# Designing a minibinder for a bacterial peptidase C39-like protein

The target is a bacterial peptidase C39-like domain-containing protein.

Target sequence: MDKWIKYNPNPKERRVGDCAIRACCKATGRTWNEVFDDLVQIAYRQKDVLSANKVWGEYLADNGYVRYEPDYPMDVYKFCCNFPHGTYVLGLDGHVVTVVDGRFYDTWDSSGKSVIYFWERG

Starting minibinder: MEIRLDDDRIVTYELGRSGRHLIVYELRRQPDGSWKEEPVYQYRIRRSYTEADYEALLREAAARLQQ

The predicted pose of the binder on its target:
């Protein structure tokens, strides 16, 4: 199986530390610029960086997502197999990725990374 | 409830810790006669769901596993 969909919403197609922006873009359908602007406002208030879990987590909560811990160990690949429907944002060790209908959207194949927690949209 | 897929495979379900997910497990018979359990699907559920709703989801999972 190929669960990976190559995806980079960065308007310059840069490989920078924007995984939180990328995941939020896919999770909300908004552009990189729109997500950046919203995350910056949250980050400024929290006095933290855009990549901080509490910054993009607040953004997701504002957009109707609810956070859960996995009920058993799984990596991104197993998550995609076990959650074949719906939209989720996965908190990984040092990374974040969005899954839609059992496929993850990332600039690289992050399928082997462990899922620490996930956000689920209705 | 359990659904037998074949002589060596059974599916069943349990609720996740949050009460918001139904976890479907597939049990496979081992050579020594024991069963090995593996989670295969998760479904979103509501607190208003009844046993009949869980059973309907388990039947859906069973159908997917037989494709």

All structures and outcomes described here are model predictions, and none comes from an experiment.

## The binder's helix, loops and third strand

The first design carries p.Arg64Trp and ranks about level with the start. Arg64, in the binder's helix, hydrogen-bonds to the target's His85, while tryptophan finds no lasting partner. Elsewhere, the backbone of binder Pro39 gains a hydrogen bond to target Asn82. The bond to His85 appears dispensable, and the starting sequence remains the best design so far.

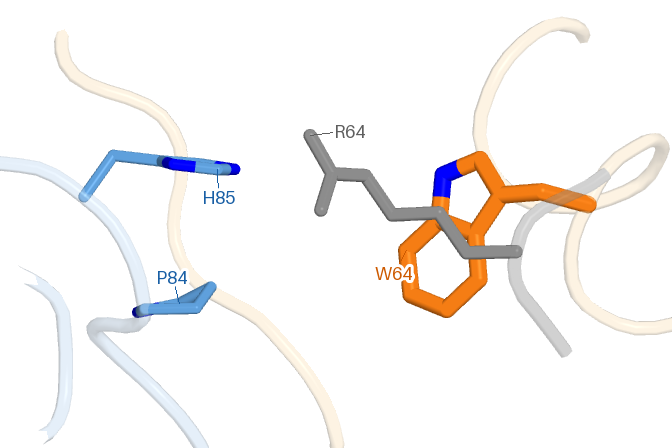
The p.Arg64Trp swap near target Pro84 and His85, with the old side chain gray, the new one orange and target residues blue. In every panel, a dashed line is a polar contact in that particular model; the description keeps to bonds found in a majority of the models.

With p.His21Met, the design is predicted to bind far worse. His21, on the binder's third strand, rests against the target's Tyr68, Phe118 and Glu120 and hydrogen-bonds to Glu120. With methionine, the model cannot place the binder reliably. A flexible, nonpolar chain probably cannot replace a compact ring that both packs and donates a hydrogen bond.

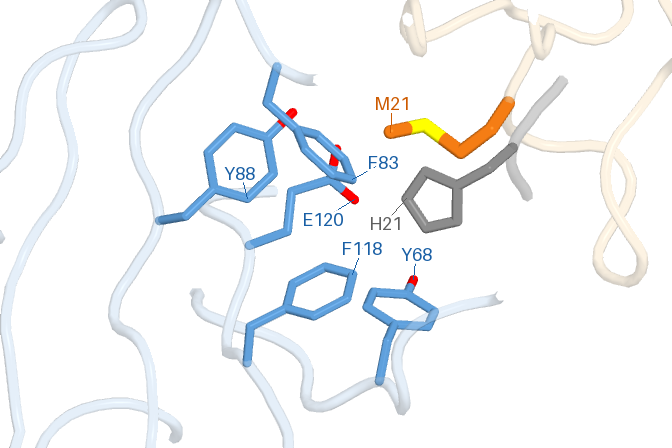
The p.His21Met swap with target Tyr68, Phe83, Tyr88, Phe118 and Glu120.

Combining p.Arg20His, p.Arg47Pro and p.Arg64Trp gives a design that comes out ahead in the prediction. At binder loop position 20, histidine keeps arginine's packing on target Tyr68 and adds a hydrogen bond to it. Loop position 47 has no steady target contact before or after, and Trp64 only grazes the target's Pro84 and His85. Binder Pro39 again bonds to target Asn82, while binder Gln42 stops packing on target Tyr72. His20 is a plausible contributor, but its effect is not isolated. All three swaps are carried forward.

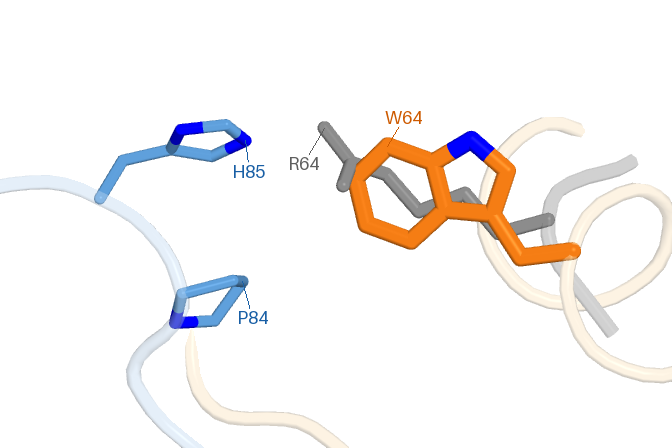
The p.Arg64Trp swap beside target Pro84 and His85.

The next design adds p.His20Gln, p.His21Arg and p.Gln42Trp, and ranks far worse than the best design so far, with no dependable binding arrangement. The swaps remove both histidines that contact target Tyr68. They also put a bulky ring on the fourth strand, where Gln42 hydrogen-bonds to target Tyr72 and packs on Phe83. Any of these changes could be responsible.

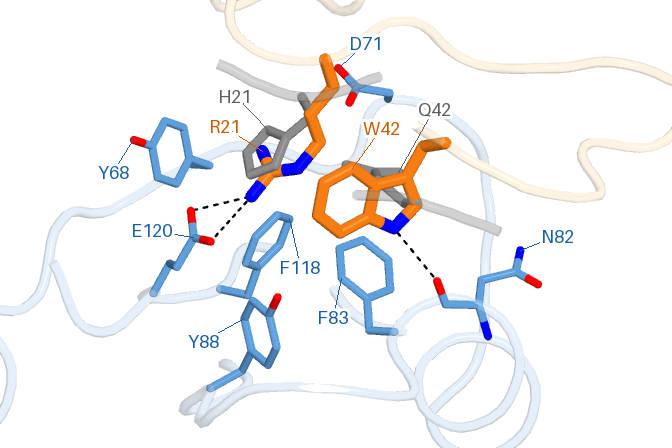
The p.His21Arg and p.Gln42Trp swaps among target Tyr68, Asp71, Asn82, Phe83, Tyr88, Phe118 and Glu120.

## Around the target's Glu120 and Asp71

The swap p.Arg44His comes out behind in the prediction. From the binder's fourth strand, Arg44 lies against the target's Glu120 and Gly122 and hydrogen-bonds to the backbone of Arg121. Histidine packs on and bonds to Glu120 but loses the other two partners, which suggests that arginine's reach matters. Binder Gln42 also loses its hydrogen bond to target Tyr72. New contacts from binder Tyr25 to Tyr72, and added packing of binder Glu38 on target Lys78, do not make up the difference.

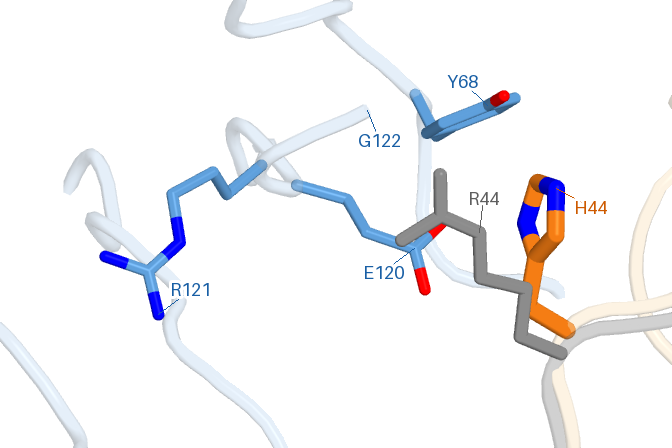
The p.Arg44His swap with target Tyr68, Glu120, Arg121 and Gly122.

A design with p.Gly16Leu is predicted to bind far worse. Gly16, in a binder loop, only brushes the target's Asp71, yet leucine leaves the complex without a reliable structure. Glycine takes up little room and allows backbone angles that other residues resist. Leucine may therefore crowd the site or reshape the loop that holds the neighboring Arg17.

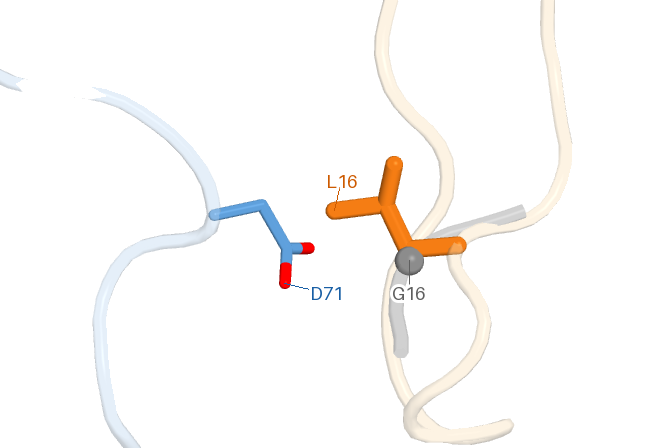
The p.Gly16Leu swap next to target Asp71.

One residue along, p.Arg17Leu ranks far worse. Binder Arg17 forms a salt bridge with target Asp71, a hydrogen bond to the backbone of Pro70, and a further bond to Asp71 through its own backbone. Leucine keeps only the last, which needs no particular side chain. The bond from binder Pro39 to target Asn82 also disappears. This acidic target loop seems to need arginine's positive charge and hydrogen-bond donors.

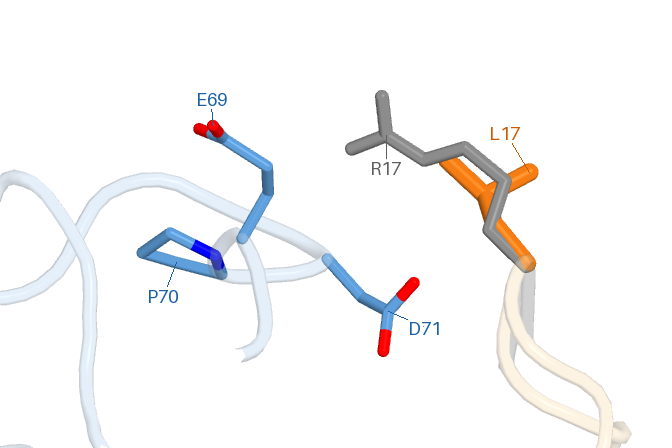
The p.Arg17Leu swap beside target Glu69, Pro70 and Asp71.

## The fourth strand and the loop facing Asp71

Introducing p.Pro39Asp puts the design behind in the prediction. Pro39, on the binder's fourth strand, packs on target Tyr72, and its backbone hydrogen-bonds to Lys78 and Asn82. Aspartate holds none of these contacts, perhaps because it lacks proline's rigid, nonpolar ring. The effects spread across the interface: binder Arg17 loses its salt bridge and its bond to target Pro70, while binder Ser18 leaves target Tyr68 for Asp71. Binder His21 gains packing on target Phe83, but that does not compensate.

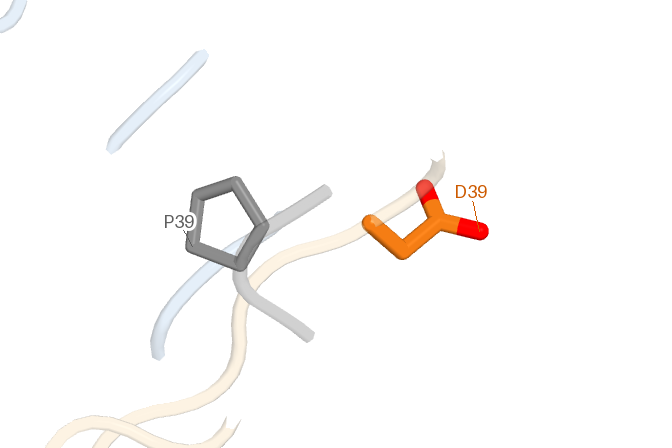
The p.Pro39Asp swap, with the old binder laid onto the new pose and no target residue near enough to be drawn.

The design with p.Gln42Asn is predicted to bind better. Asparagine keeps glutamine's amide on a chain one carbon shorter. Both hydrogen-bond to target Tyr72, pack on Phe83 and pair backbone to backbone with Asn82. Elsewhere, binder Pro39 loses its bond to target Asn82, and binder Arg44 its packing on target Gly122. The contacts do not explain the gain, although a shorter chain may have less freedom to lose on binding. Asn42 joins the best design so far.

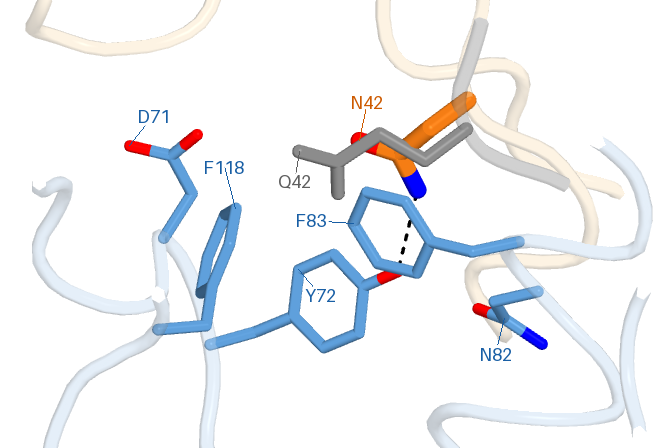
The p.Gln42Asn swap among target Asp71, Tyr72, Asn82, Phe83 and Phe118.

Back in the binder's loop, p.Gly16Phe comes out far behind in the prediction. Glycine's light touch on target Asp71 gives way to a complex that the model cannot settle. As with leucine, a large side chain may lack room here or disturb the loop's shape.

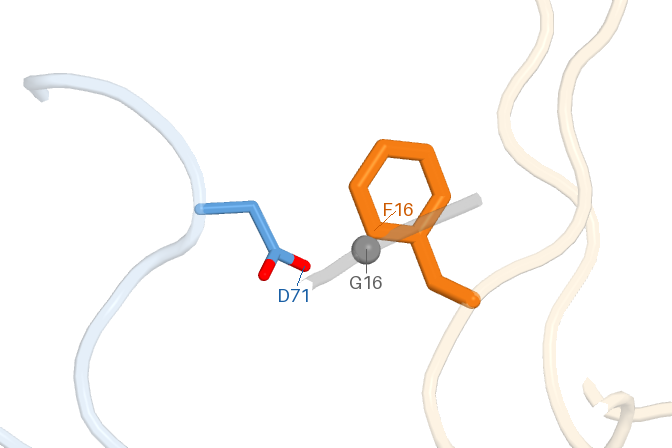
The p.Gly16Phe swap next to target Asp71.

Together, p.Glu38Met, p.Tyr41Asp and p.Asn42Ile rank far worse, and the binder's placement becomes uncertain. Methionine cannot reproduce Glu38's salt bridge to target Lys78. Aspartate puts a charge where Tyr41 packs on target Pro84, and isoleucine lacks the amide with which Asn42 bonds to target Tyr72. Each is a plausible chemical mismatch, but their effects cannot be separated.

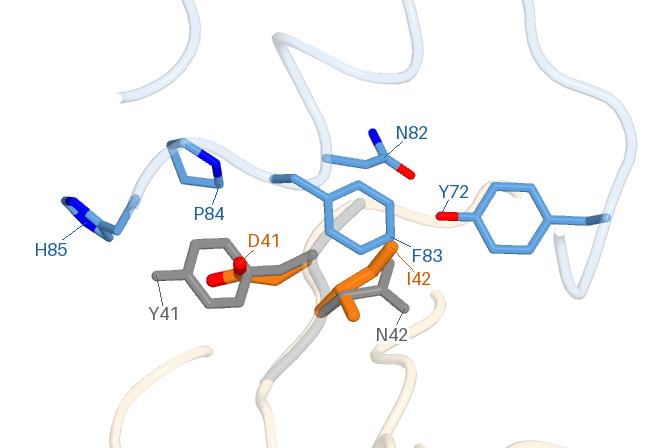
The p.Asn42Ile and p.Tyr41Asp swaps, laid onto the earlier design's pose, with target Tyr72, Asn82, Phe83, Pro84 and His85.

The ranking hardly moves with p.Val40Ala. Binder Val40 makes only glancing contact with the target's Cys81 and Asn82. With alanine, the backbone at this position hydrogen-bonds to Asn82, while binder Pro39 loses its bond to target Lys78. This looks like an even trade, with little owed to the valine side chain. The best design so far keeps Val40.

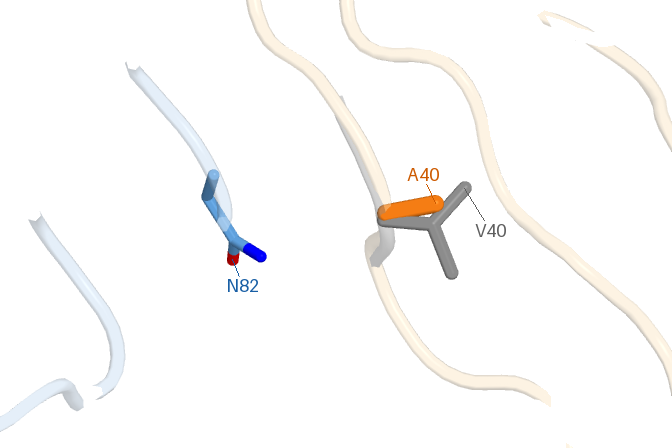
The p.Val40Ala swap beside target Asn82.

## The surface around the target's Tyr68, Phe118 and Pro84

A design carrying p.Ser18Ile ranks about the same as the best design so far. In the binder's loop, serine packs only on target Tyr68. Isoleucine also reaches Asp71 and Phe118, and its backbone bonds to Asp71. Binder Arg17 gains a bond to the Asp71 backbone, and binder Asn42 packs on target Tyr72. However, binder His20 moves its hydrogen bond from Tyr68 to target Glu120, and His21 stops packing on both. The larger residue seems to gain contacts at its neighbors' expense, and Ser18 stays.

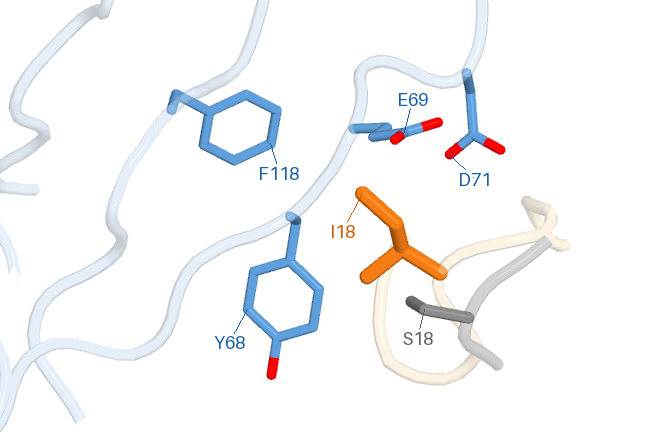
The p.Ser18Ile swap with target Tyr68, Glu69, Asp71 and Phe118.

With p.His21Ala, the design falls far behind in the prediction. Alanine gives up histidine's packing on the target's Tyr68, Phe118 and Glu120, along with the hydrogen bond to Glu120, and merely skims Asp71. Binder Arg17 loses its salt bridge, and binder His20 and Asn42 lose their bonds to target Tyr68 and Tyr72. Fresh packing by binder Asn42 and Arg44 does not offset this. Taken with the methionine result, this suggests that His21 helps seat the whole interface.

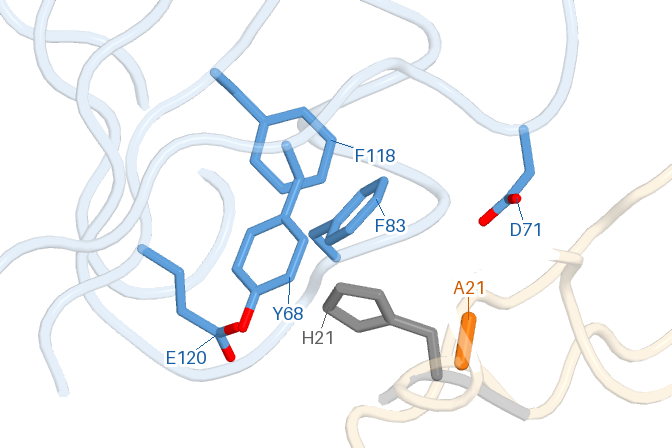
The p.His21Ala swap among target Tyr68, Asp71, Phe83, Phe118 and Glu120.

The combination of p.His21Tyr, p.Pro39Thr and p.Val40Tyr is predicted to bind far worse, and yields no trustworthy complex. Tyrosine retains a ring at binder position 21, but is longer and places its polar group differently. Threonine removes the proline ring from target Tyr72, and Tyr40 adds bulk near target Cys81 and Asn82. Changes at 21 and 39 have each been costly alone, so this design cannot show whether tyrosine would be tolerated at 21.

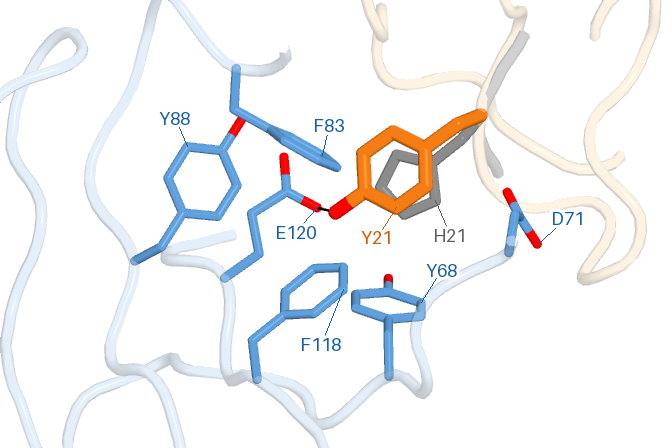
The p.His21Tyr swap with target Tyr68, Asp71, Phe83, Tyr88, Phe118 and Glu120.

On the binder's fourth strand, p.Tyr41Val comes out ahead in the prediction. Both residues pack on target Pro84 and no other contact changes, so the contacts offer no explanation. Valine branches close to the backbone and generally favors strands, so it may steady this segment while still giving Pro84 a nonpolar partner. The swap is carried forward.

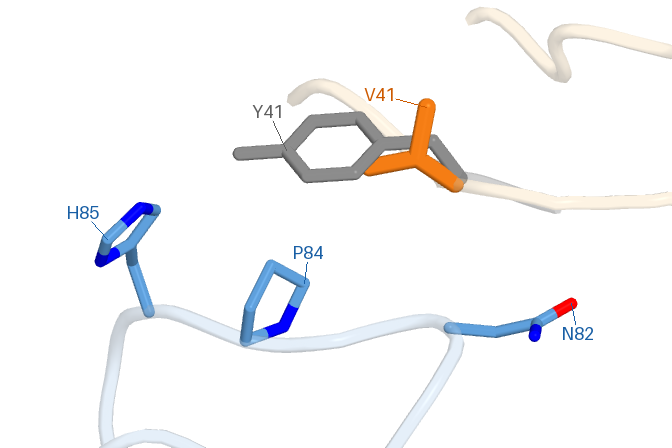
The p.Tyr41Val swap near target Asn82, Pro84 and His85.

The design with p.Gly16Met ranks far worse. Where glycine sat lightly against target Asp71, methionine leaves the binder with no reliable position. Branched, aromatic and flexible side chains have now given the same result, which points to a need for space or for glycine's backbone freedom. All three are large and nonpolar, so smaller or polar replacements remain untested.

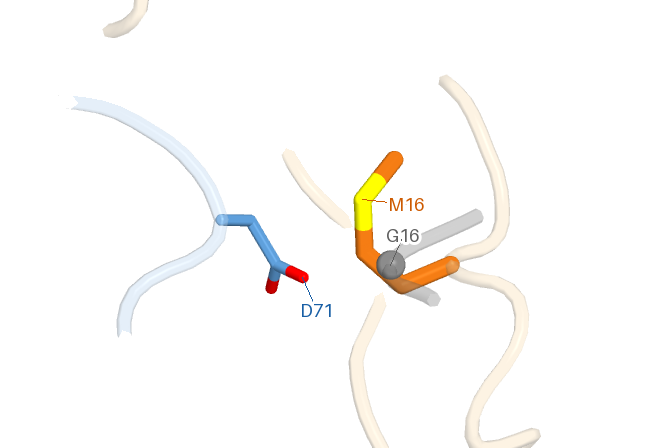
The p.Gly16Met swap next to target Asp71.

## What this target wants from a binder

The best design overall carries p.Arg20His, p.Tyr41Val, p.Gln42Asn, p.Arg47Pro and p.Arg64Trp. It ranks far better than the start, and its interface is predicted with confidence.

Final minibinder: MEIRLDDDRIVTYELGRSGHHLIVYELRRQPDGSWKEEPVVNYRIRPSYTEADYEALLREAAAWLQQ

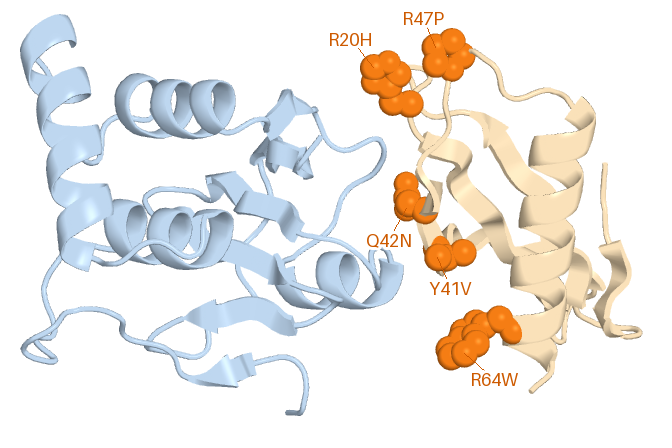
The whole final complex, with the target pale blue, the binder pale orange and side chains that differ from the start shown as orange spheres.

The predictions favor two anchors on the binder. Arg17 offers charge and hydrogen bonds to the target's Asp71 and Pro70, with Gly16 beside it. His21 sets a compact, polar ring against the target's Tyr68, Phe118 and Glu120. Around them, binder Ser18 and His20 contact Tyr68, and Ile23 packs on target Asp71 and Tyr72, though His20 was never tested alone and Ile23 was never varied.

Along the binder's fourth strand, the predictions favor proline at 39 against target Tyr72, a small nonpolar valine at 41 against Pro84, and a short amide at 42 that bonds to Tyr72 and packs on Phe83. At 44 they favor a long, positive arginine that pairs with target Glu120 and reaches the Arg121 backbone. Binder Glu38 retains its salt bridge to target Lys78, although its separate value is unknown.

The predictions argue against large nonpolar residues at binder position 16, an uncharged leucine at 17, replacing His21, aspartate at 39 and shortening Arg44 to histidine. Positions 18, 40 and 64 each tolerate the one alternative tried alone. Extra contacts do not by themselves improve predicted binding here: the favored single swaps shrink a side chain while keeping its partners on the target.